# Varying a minibinder against a Brassicaceae protease-related protein

The target is a ubiquitin-specific protease family C19-related protein from Brassicaceae.

Target sequence, possibly a single domain: MWNGDGTVEVNGFRVFYSEVDCVRRIFEKHPETATNIRPKNQMVKNAYMNNLLDLIDIICLAPQELTEEEIRNAENTLLELVEVGFKLDWLKNRLEELCVKKKKMEARGARMRELDGMIVEQRRVLWALETELKNEENEAVSDSARLGFDDVV

Starting binder: SYTEEEIEGMNKEEAIKAIREQFEVLEKQAEKIKNLNEYLALRALIGYLKRKFRRIKSNPSELTRENLKKLLREVVDFGKNPDKYIQAYLAS

The predicted pose of the binder on its target:
Amino acid sequence: MWNGDGTVEVNGFRVFYSEVDCVRRIFEKHPETATNIRPKNQMVKNAYMNNLLDLIDIICLAPQELTEEEIRNAENTLLELVEVGFKLDWLKNRLEELCVKKKKMEARGARMRELDGMIVEQRRVLWALETELKNEENEAVSDSARLGFDDVV
Amino acid sequence: SYTEEEIEGMNKEEAIKAIREQFEVLEKQAEKIKNLNEYLALRALIGYLKRKFRRIKSNPSELTRENLKKLLREVVDFGKNPDKYIQAYLAS
């Protein structure tokens, strides 16, 4: 039962106890993040902080776990936060890295499918050549067989 | 909503599905709130619970039947009387 799960004020934001360490580490590593945000209403500020935590969770996912739509939504959330004054170059860089990784993964997948197709085609060609060789061997055996009396006559 | 007996009997897949369904119920409840501060408090609480869910799913060592049932109990309890938790949040 989370009733009584407290909140703590961290850097002007109301933060759930279980998330305090994460938020403190954000501000320790990136002290510029929220120094000049435009929203002044405490509840609105808290809502944007929650959006930031959601965004960080999304960016922590592996590229294969995200659709293009989810990445686009993450980009839009990032722009909204920056528009209200958050300084998130550090996070924007991570999102860009994620996008690059996803594009590389898609390209690798496409290349792998292409190579698989080439392998299948080469195996077909190989089997056709092996069949042709076997047929020539059979014809050679047949051609070298001696005729019996009944074949000549 | 789910009873304790129903929750206790769930496997992982059932618990995950139930948690998703409860979040949809909470989203609909949020749409009915007219007071801005209460609305924002409810949004904060829903967001917190969704982040717990994502973090359980993202960590194989935490993606257990017990952790999922514990979260489901929390979400169901929240949904039964959201006003209690909204007021606690606003008072903090």

All structures and outcomes here are computed predictions, not measurements, and real binding may differ.

## Binder position 51 and the target's acidic residues

What happens with R to N at position 51, F to V at position 78 and Y to L at position 85? Binder R51 forms salt bridges with target E19 and D54, binder F78 has no steady partner, and binder Y85 rests on target W2.

Result: The calculation strongly disfavors this mutant and cannot place it reliably. Lost charge pairing and aromatic packing may both contribute.

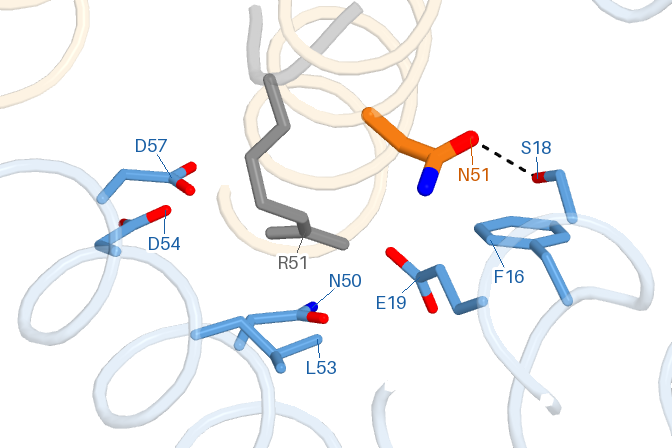
R to N at position 51 is shown near target E19, N50 and D54, with the old side chain gray, the new one orange and target residues blue. Here and below, any dashes link polar atoms that lie close in one sampled model; a bond that most other predictions lack is treated as absent in the text.

What about N to D at position 37, R to I at position 51 and Y to I at position 89? Besides replacing the salt-bridging arginine, this changes binder N37, which grazes target M43, and binder Y89, which covers target T7, R14, F16 and M43.

Result: Binding is predicted to be greatly impaired, so the starting design stays. No dependable complex emerges to show which substitution matters most.

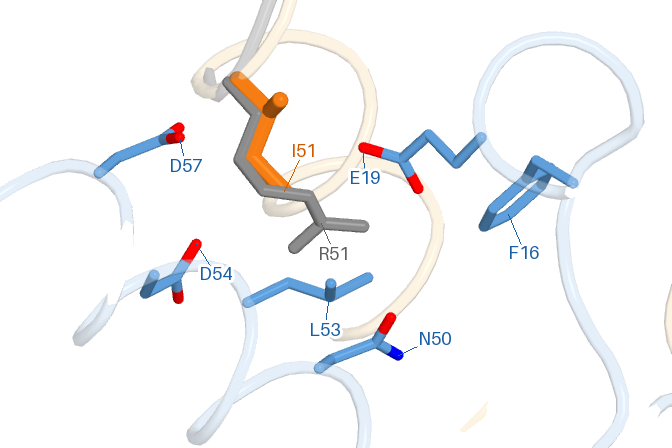
R to I at position 51 is overlaid on the earlier pose, near target E19 and D54.

How does R to A at position 51 fare alone? Beyond its salt bridges, the arginine hydrogen-bonds to target N50 and touches target L53.

Result: The mutant is favored by the calculation and becomes the best design so far. The binder shifts, setting the alanine against target S18 and E19 and binder Y48 against target M1. A small side chain apparently permits another seating that compensates for the missing salt bridges.

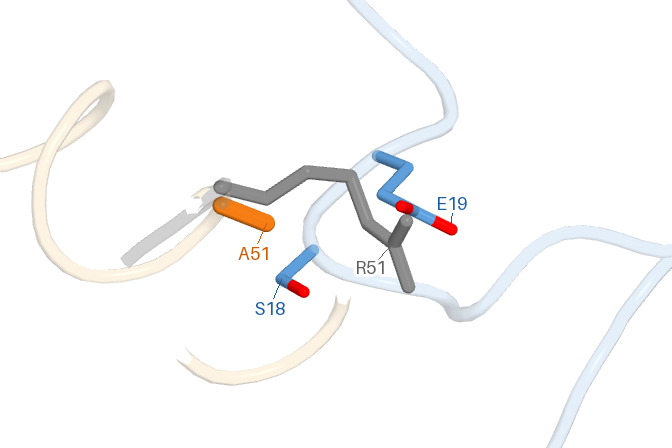
R to A at position 51 appears beside target S18 and E19, with the old binder overlaid on the new pose.

## Binder helix 3 and the target's N-terminus

With binder A51 carried forward, what follows from A to L at position 44, L to M at position 49 and A to R at position 88? Binder A44 skims target F16, N46 and N50, binder L49 meets target M1, and binder A88 brushes target W2.

Result: By the model, this mutant is far less likely to bind. The leucine reaches target M43 and N46, while the other two positions keep their partners. Binder Y89 loses target M43, possibly because the leucine crowds it.

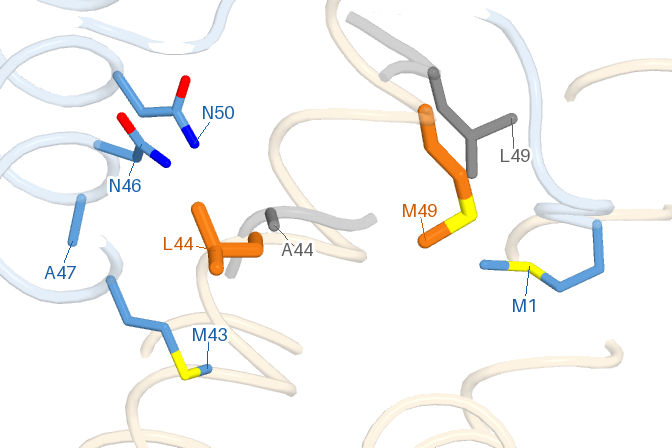
A to L at position 44 and L to M at position 49 are drawn with target M1, M43 and N46.

What comes of A to S at position 51, R to I at position 54 and Y to G at position 85? The alanine touches target S18 and E19, the arginine pairs with target D57, and the tyrosine lies against target M1.

Result: The combination is heavily disfavored by the calculation, which finds no trustworthy placement. Isoleucine cannot form a salt bridge and glycine tends to loosen helices, so there are several plausible causes.

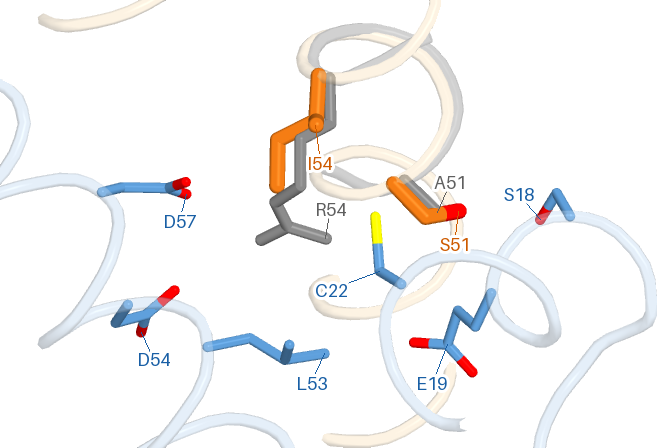
R to I at position 54 and A to S at position 51 are overlaid on the earlier pose, near target S18, E19 and D57.

What is the effect of R to F at position 43, Y to W at position 85 and S to M at position 92? Binder R43 hydrogen-bonds with target A47, N50 and N51, while binder Y85 and S92 touch target M1 and W2 respectively.

Result: These substitutions are predicted to impair binding. Phenylalanine keeps the arginine's neighbors without the hydrogen bonds, tryptophan spans target M1 and W2, and methionine touches target W2. Binder L45, Y48 and L49 all lose target M1, which may outweigh the new packing.

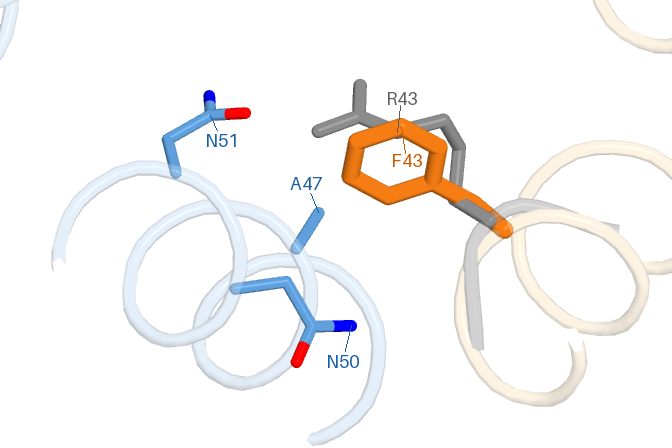
R to F at position 43 is shown with target A47, N50 and N51.

How does the model treat R to M at position 43, G to S at position 47 and L to M at position 90? The arginine makes the hydrogen bonds just described, the glycine lightly contacts target E19 and N50, and the leucine sits against target M43.

Result: It rates the mutant much less likely to bind. Serine hydrogen-bonds to target E19 and N50, but binder M43 only grazes target N50 and binder M90 has no consistent contact. The new bonds seem not to cover those losses.

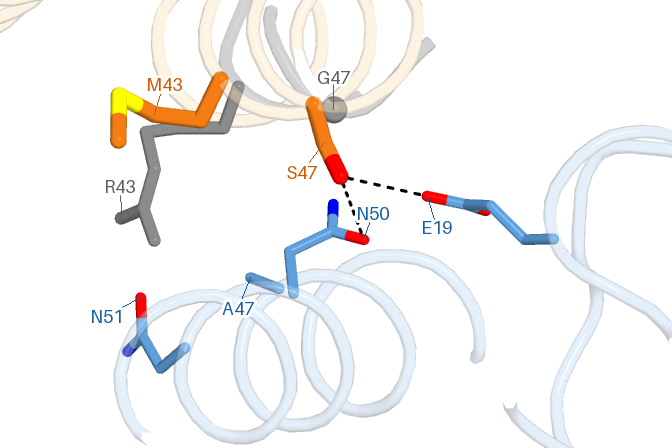
G to S at position 47 and R to M at position 43 appear with target E19, A47, N50 and N51.

What does E to K at position 74 do alone? The glutamate lies against target M1 and hydrogen-bonds to its backbone.

Result: The calculation disfavors the charge reversal. Lysine finds no steady partner, although binder R54 gains a salt bridge to target D54. This pose probably benefits from the glutamate's hold on the target's N-terminus.

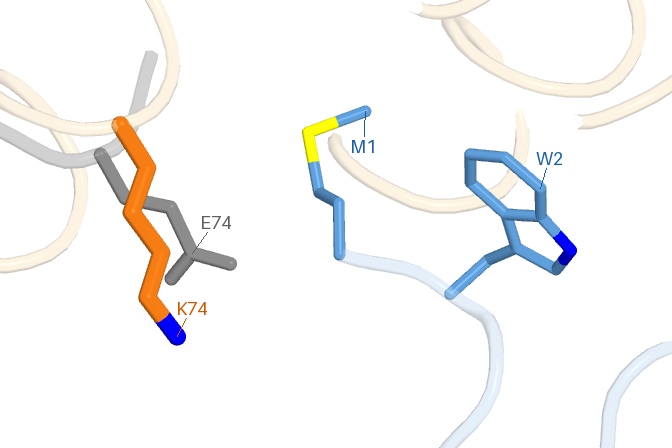
E to K at position 74 is shown near target M1 and W2.

What if E to K at position 74 comes with A to I at position 44 and A to R at position 51? The glutamate holds target M1, binder A44 skims target F16, N46 and N50, and binder A51 touches target S18 and E19.

Result: Together they are predicted to improve binding, and all three carry forward in the best design so far. The binder shifts again. Isoleucine nestles among target F16, N46, A47 and N50, arginine regains its salt bridges to target E19 and D54, and lysine lies against target W2. Fuller packing at position 44 may support a pose that suits both basic residues, though no substitution can be credited separately.

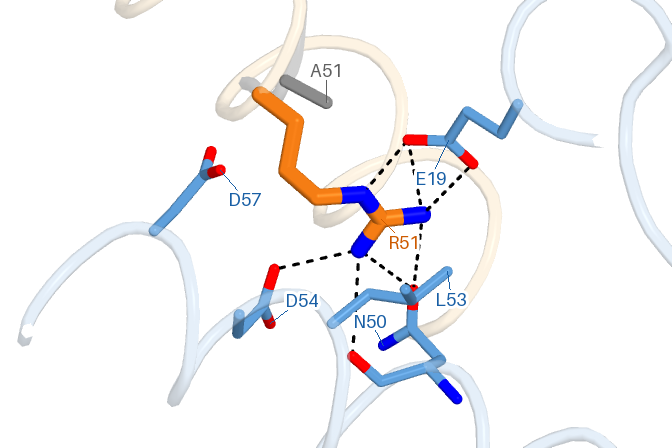
A to R at position 51 appears with target E19, N50 and D54, with the old binder overlaid on the new pose.

## Around target W2, F16 and N50

On this new background, what follows from L to E at position 45, G to S at position 47 and Y to F at position 89? The leucine touches target W2 and F16, the glycine brushes target N50 and D54, and the tyrosine covers target M1, T7, R14, F16 and M43.

Result: Predicted binding is about the same, and the mutant is not kept. Glutamate retains target F16, serine hydrogen-bonds to target N50 and D54, and phenylalanine loses only target M1. The ring at position 89 may matter more than its hydroxyl.

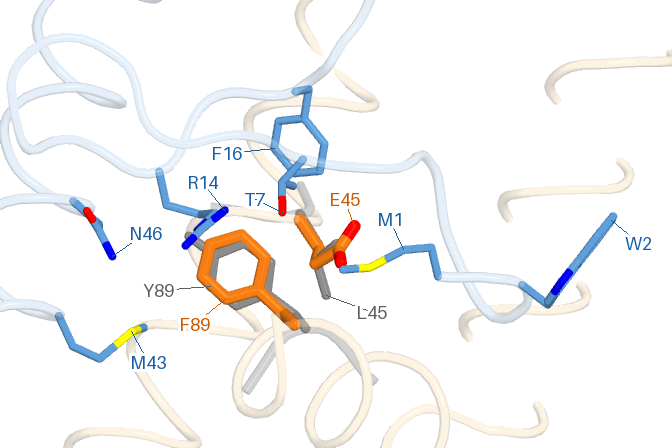
Y to F at position 89 and L to E at position 45 are drawn with target W2, R14, F16 and M43.

And G to S at position 47 by itself, where glycine only just reaches target N50 and D54?

Result: The calculation has no real preference, so glycine stays. Serine hydrogen-bonds to target D54 and binder K52 pairs with target D5, while binder Y48 loses target W2. These changes may cancel.

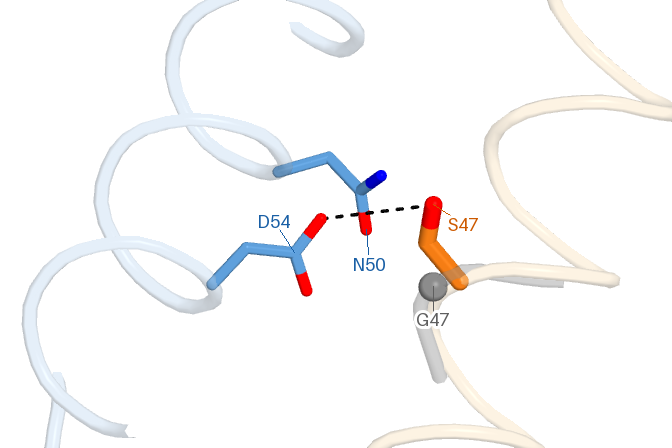
G to S at position 47 is shown beside target N50 and D54.

What happens with F to N at position 78, whose ring now touches target W2?

Result: By the model, the mutant is about as likely to bind, and it is not adopted. Asparagine makes no lasting contact, and binder Y48 also leaves target W2, suggesting that these contacts are dispensable.

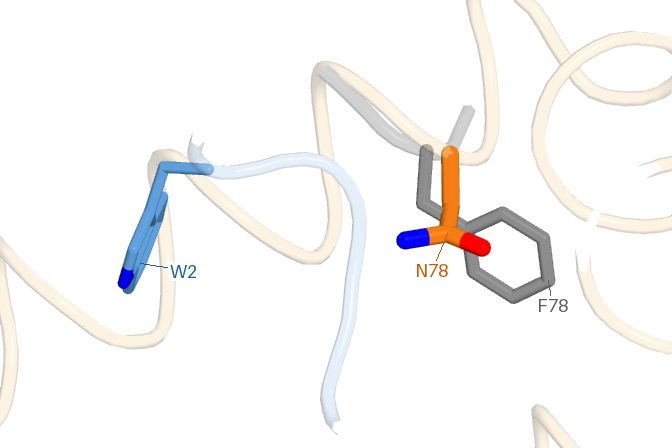
F to N at position 78 is shown near target W2.

How do I to L at position 44, G to M at position 47 and L to F at position 49 fare? The isoleucine sits among target F16, N46, A47 and N50, the glycine skims target N50 and D54, and the leucine meets target W2.

Result: They are disfavored by the calculation. The new leucine loses target A47, methionine lies across target N50, N51 and D54, and phenylalanine keeps target W2. Leucine may fit less well than isoleucine, or methionine may cover polar groups without satisfying them.

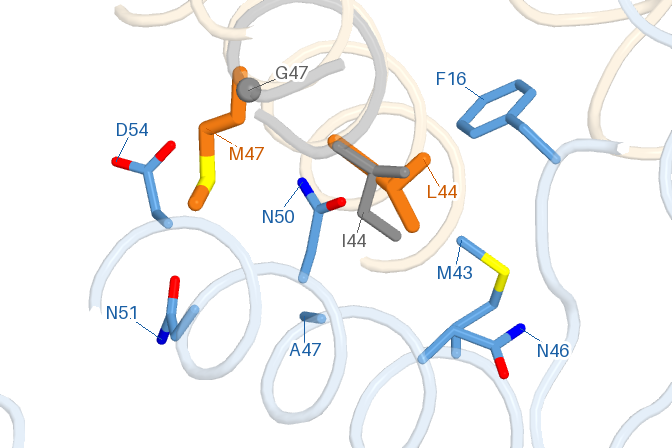
I to L at position 44 and G to M at position 47 appear with target F16, A47, N50 and D54.

What about L to K at position 49, replacing the leucine against target W2?

Result: Little change in binding is predicted, and leucine stays. Lysine forms a salt bridge with target D5, perhaps offsetting the packing on target W2 lost at binder positions 45, 48 and 49.

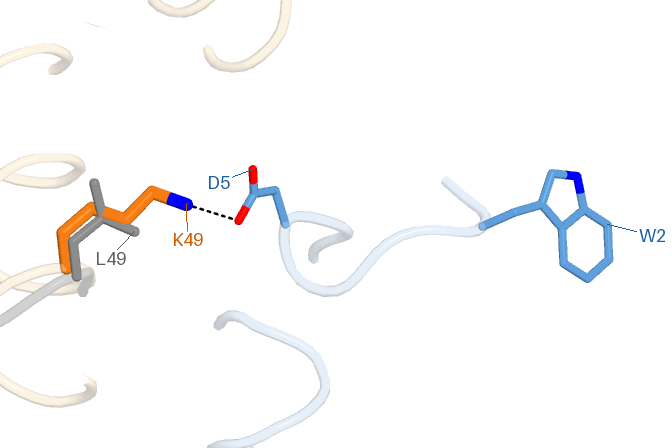
L to K at position 49 is drawn with target W2 and D5.

## Polar residues along binder helix 3

What is the effect of R to Q at position 43, R to K at position 51 and Y to V at position 85? Binder R43 now only grazes target N50, binder R51 bridges target E19 and D54, and binder Y85 touches target M1 and W2.

Result: The model makes binding far less likely. Glutamine still grazes target N50, and valine keeps only target W2. Lysine holds target E19 and N50 but loses target L53, D54 and D57. Its single amine probably cannot replace arginine's broad guanidinium group in this pose, though the other substitutions may share responsibility.

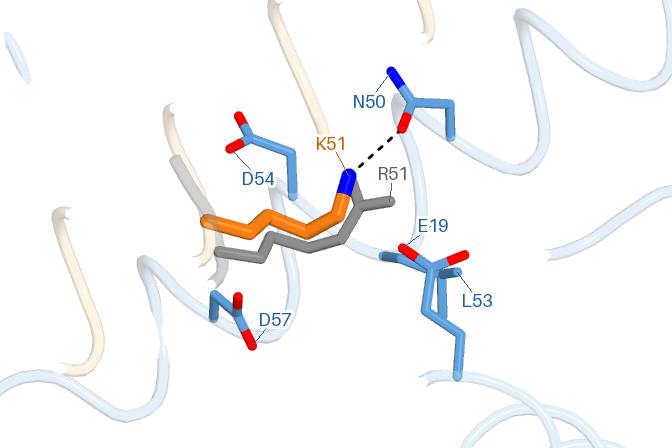
R to K at position 51 is shown with target E19, N50, L53, D54 and D57.

What comes of Y to H at position 48, R to E at position 54 and Y to S at position 89? Binder Y48 hydrogen-bonds to target D5 and S18 and touches target W2, F16 and E19. Binder R54 pairs with target D57, and binder Y89 covers the patch around target F16 and M43.

Result: The mutant is predicted to impair binding. Histidine keeps only target D5 and F16, glutamate loses the salt bridge, and serine merely brushes target M43. Reduced aromatic surface and an acid facing target D57 are likely contributors.

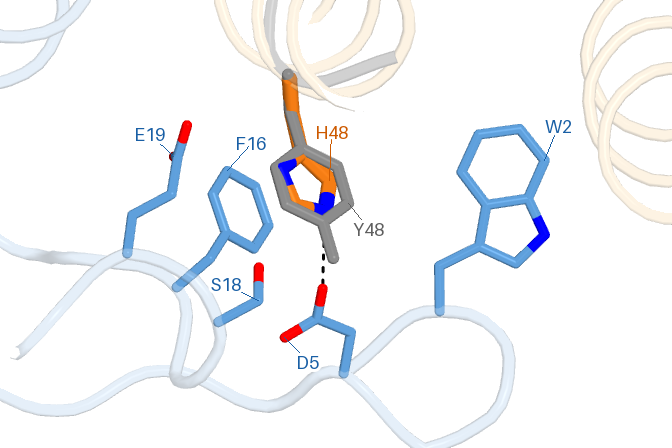
Y to H at position 48 appears with target W2, D5, F16, S18 and E19.

What does N to D at position 37 do, where asparagine lies against target M43?

Result: The calculation is essentially indifferent, so asparagine stays. Aspartate keeps the same contact, presumably because the two are alike in size and shape.

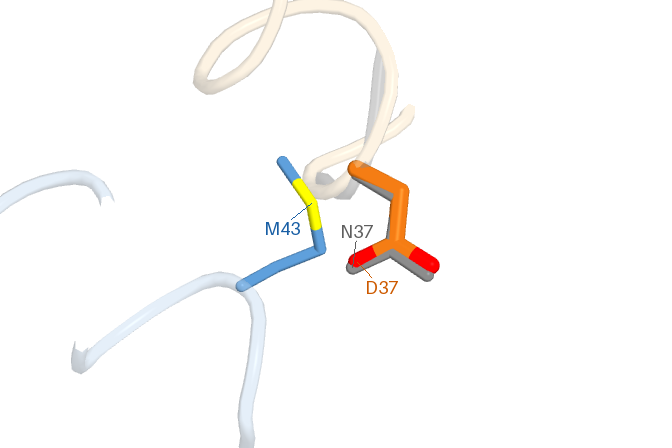
N to D at position 37 is shown beside target M43.

## The whole interface

The best design overall: SYTEEEIEGMNKEEAIKAIREQFEVLEKQAEKIKNLNEYLALRILIGYLKRKFRRIKSNPSELTRENLKKLLRKVVDFGKNPDKYIQAYLAS

It differs from the start by A to I at position 44 and E to K at position 74. By the model it is far more likely to bind, and its interface is predicted with confidence.

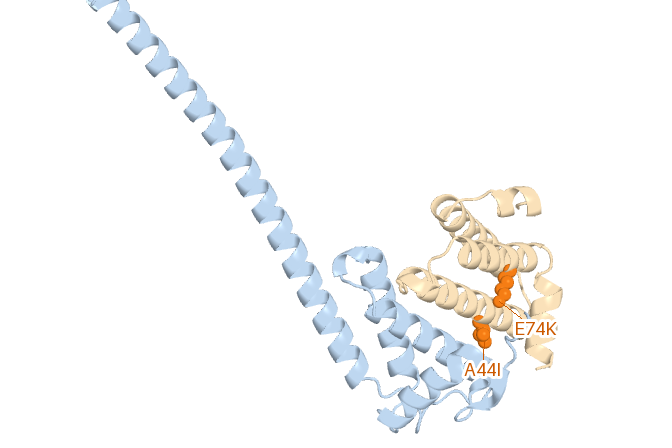
The final complex is shown with the target pale blue, the binder pale orange and the side chains that differ from the start as orange spheres.

The predictions favor an interface built on binder helix 3. At position 44 they favor isoleucine, filling the space among target F16, N46, A47 and N50, although it was tested only alongside other substitutions. In that setting they favor arginines at binder positions 51 and 54, facing target E19, D54 and D57, and a tyrosine at position 48 that both packs and hydrogen-bonds. On helix 5, the favored design has aromatic rings at position 85, over target M1 and W2, and position 89, over target R14, F16 and M43.

Binder positions 37, 45, 49 and 78 tolerate some polar replacements, and position 47 accepts serine without predicted gain. The predictions argue against leucine at position 44, a bulky residue at 47, an acid at 54 and loss of the rings at 85 or 89, though that evidence comes from combined substitutions. Positions 51 and 74 are best judged with their surroundings: alanine and glutamate are favored there in one pose, while the best design uses arginine and lysine in another.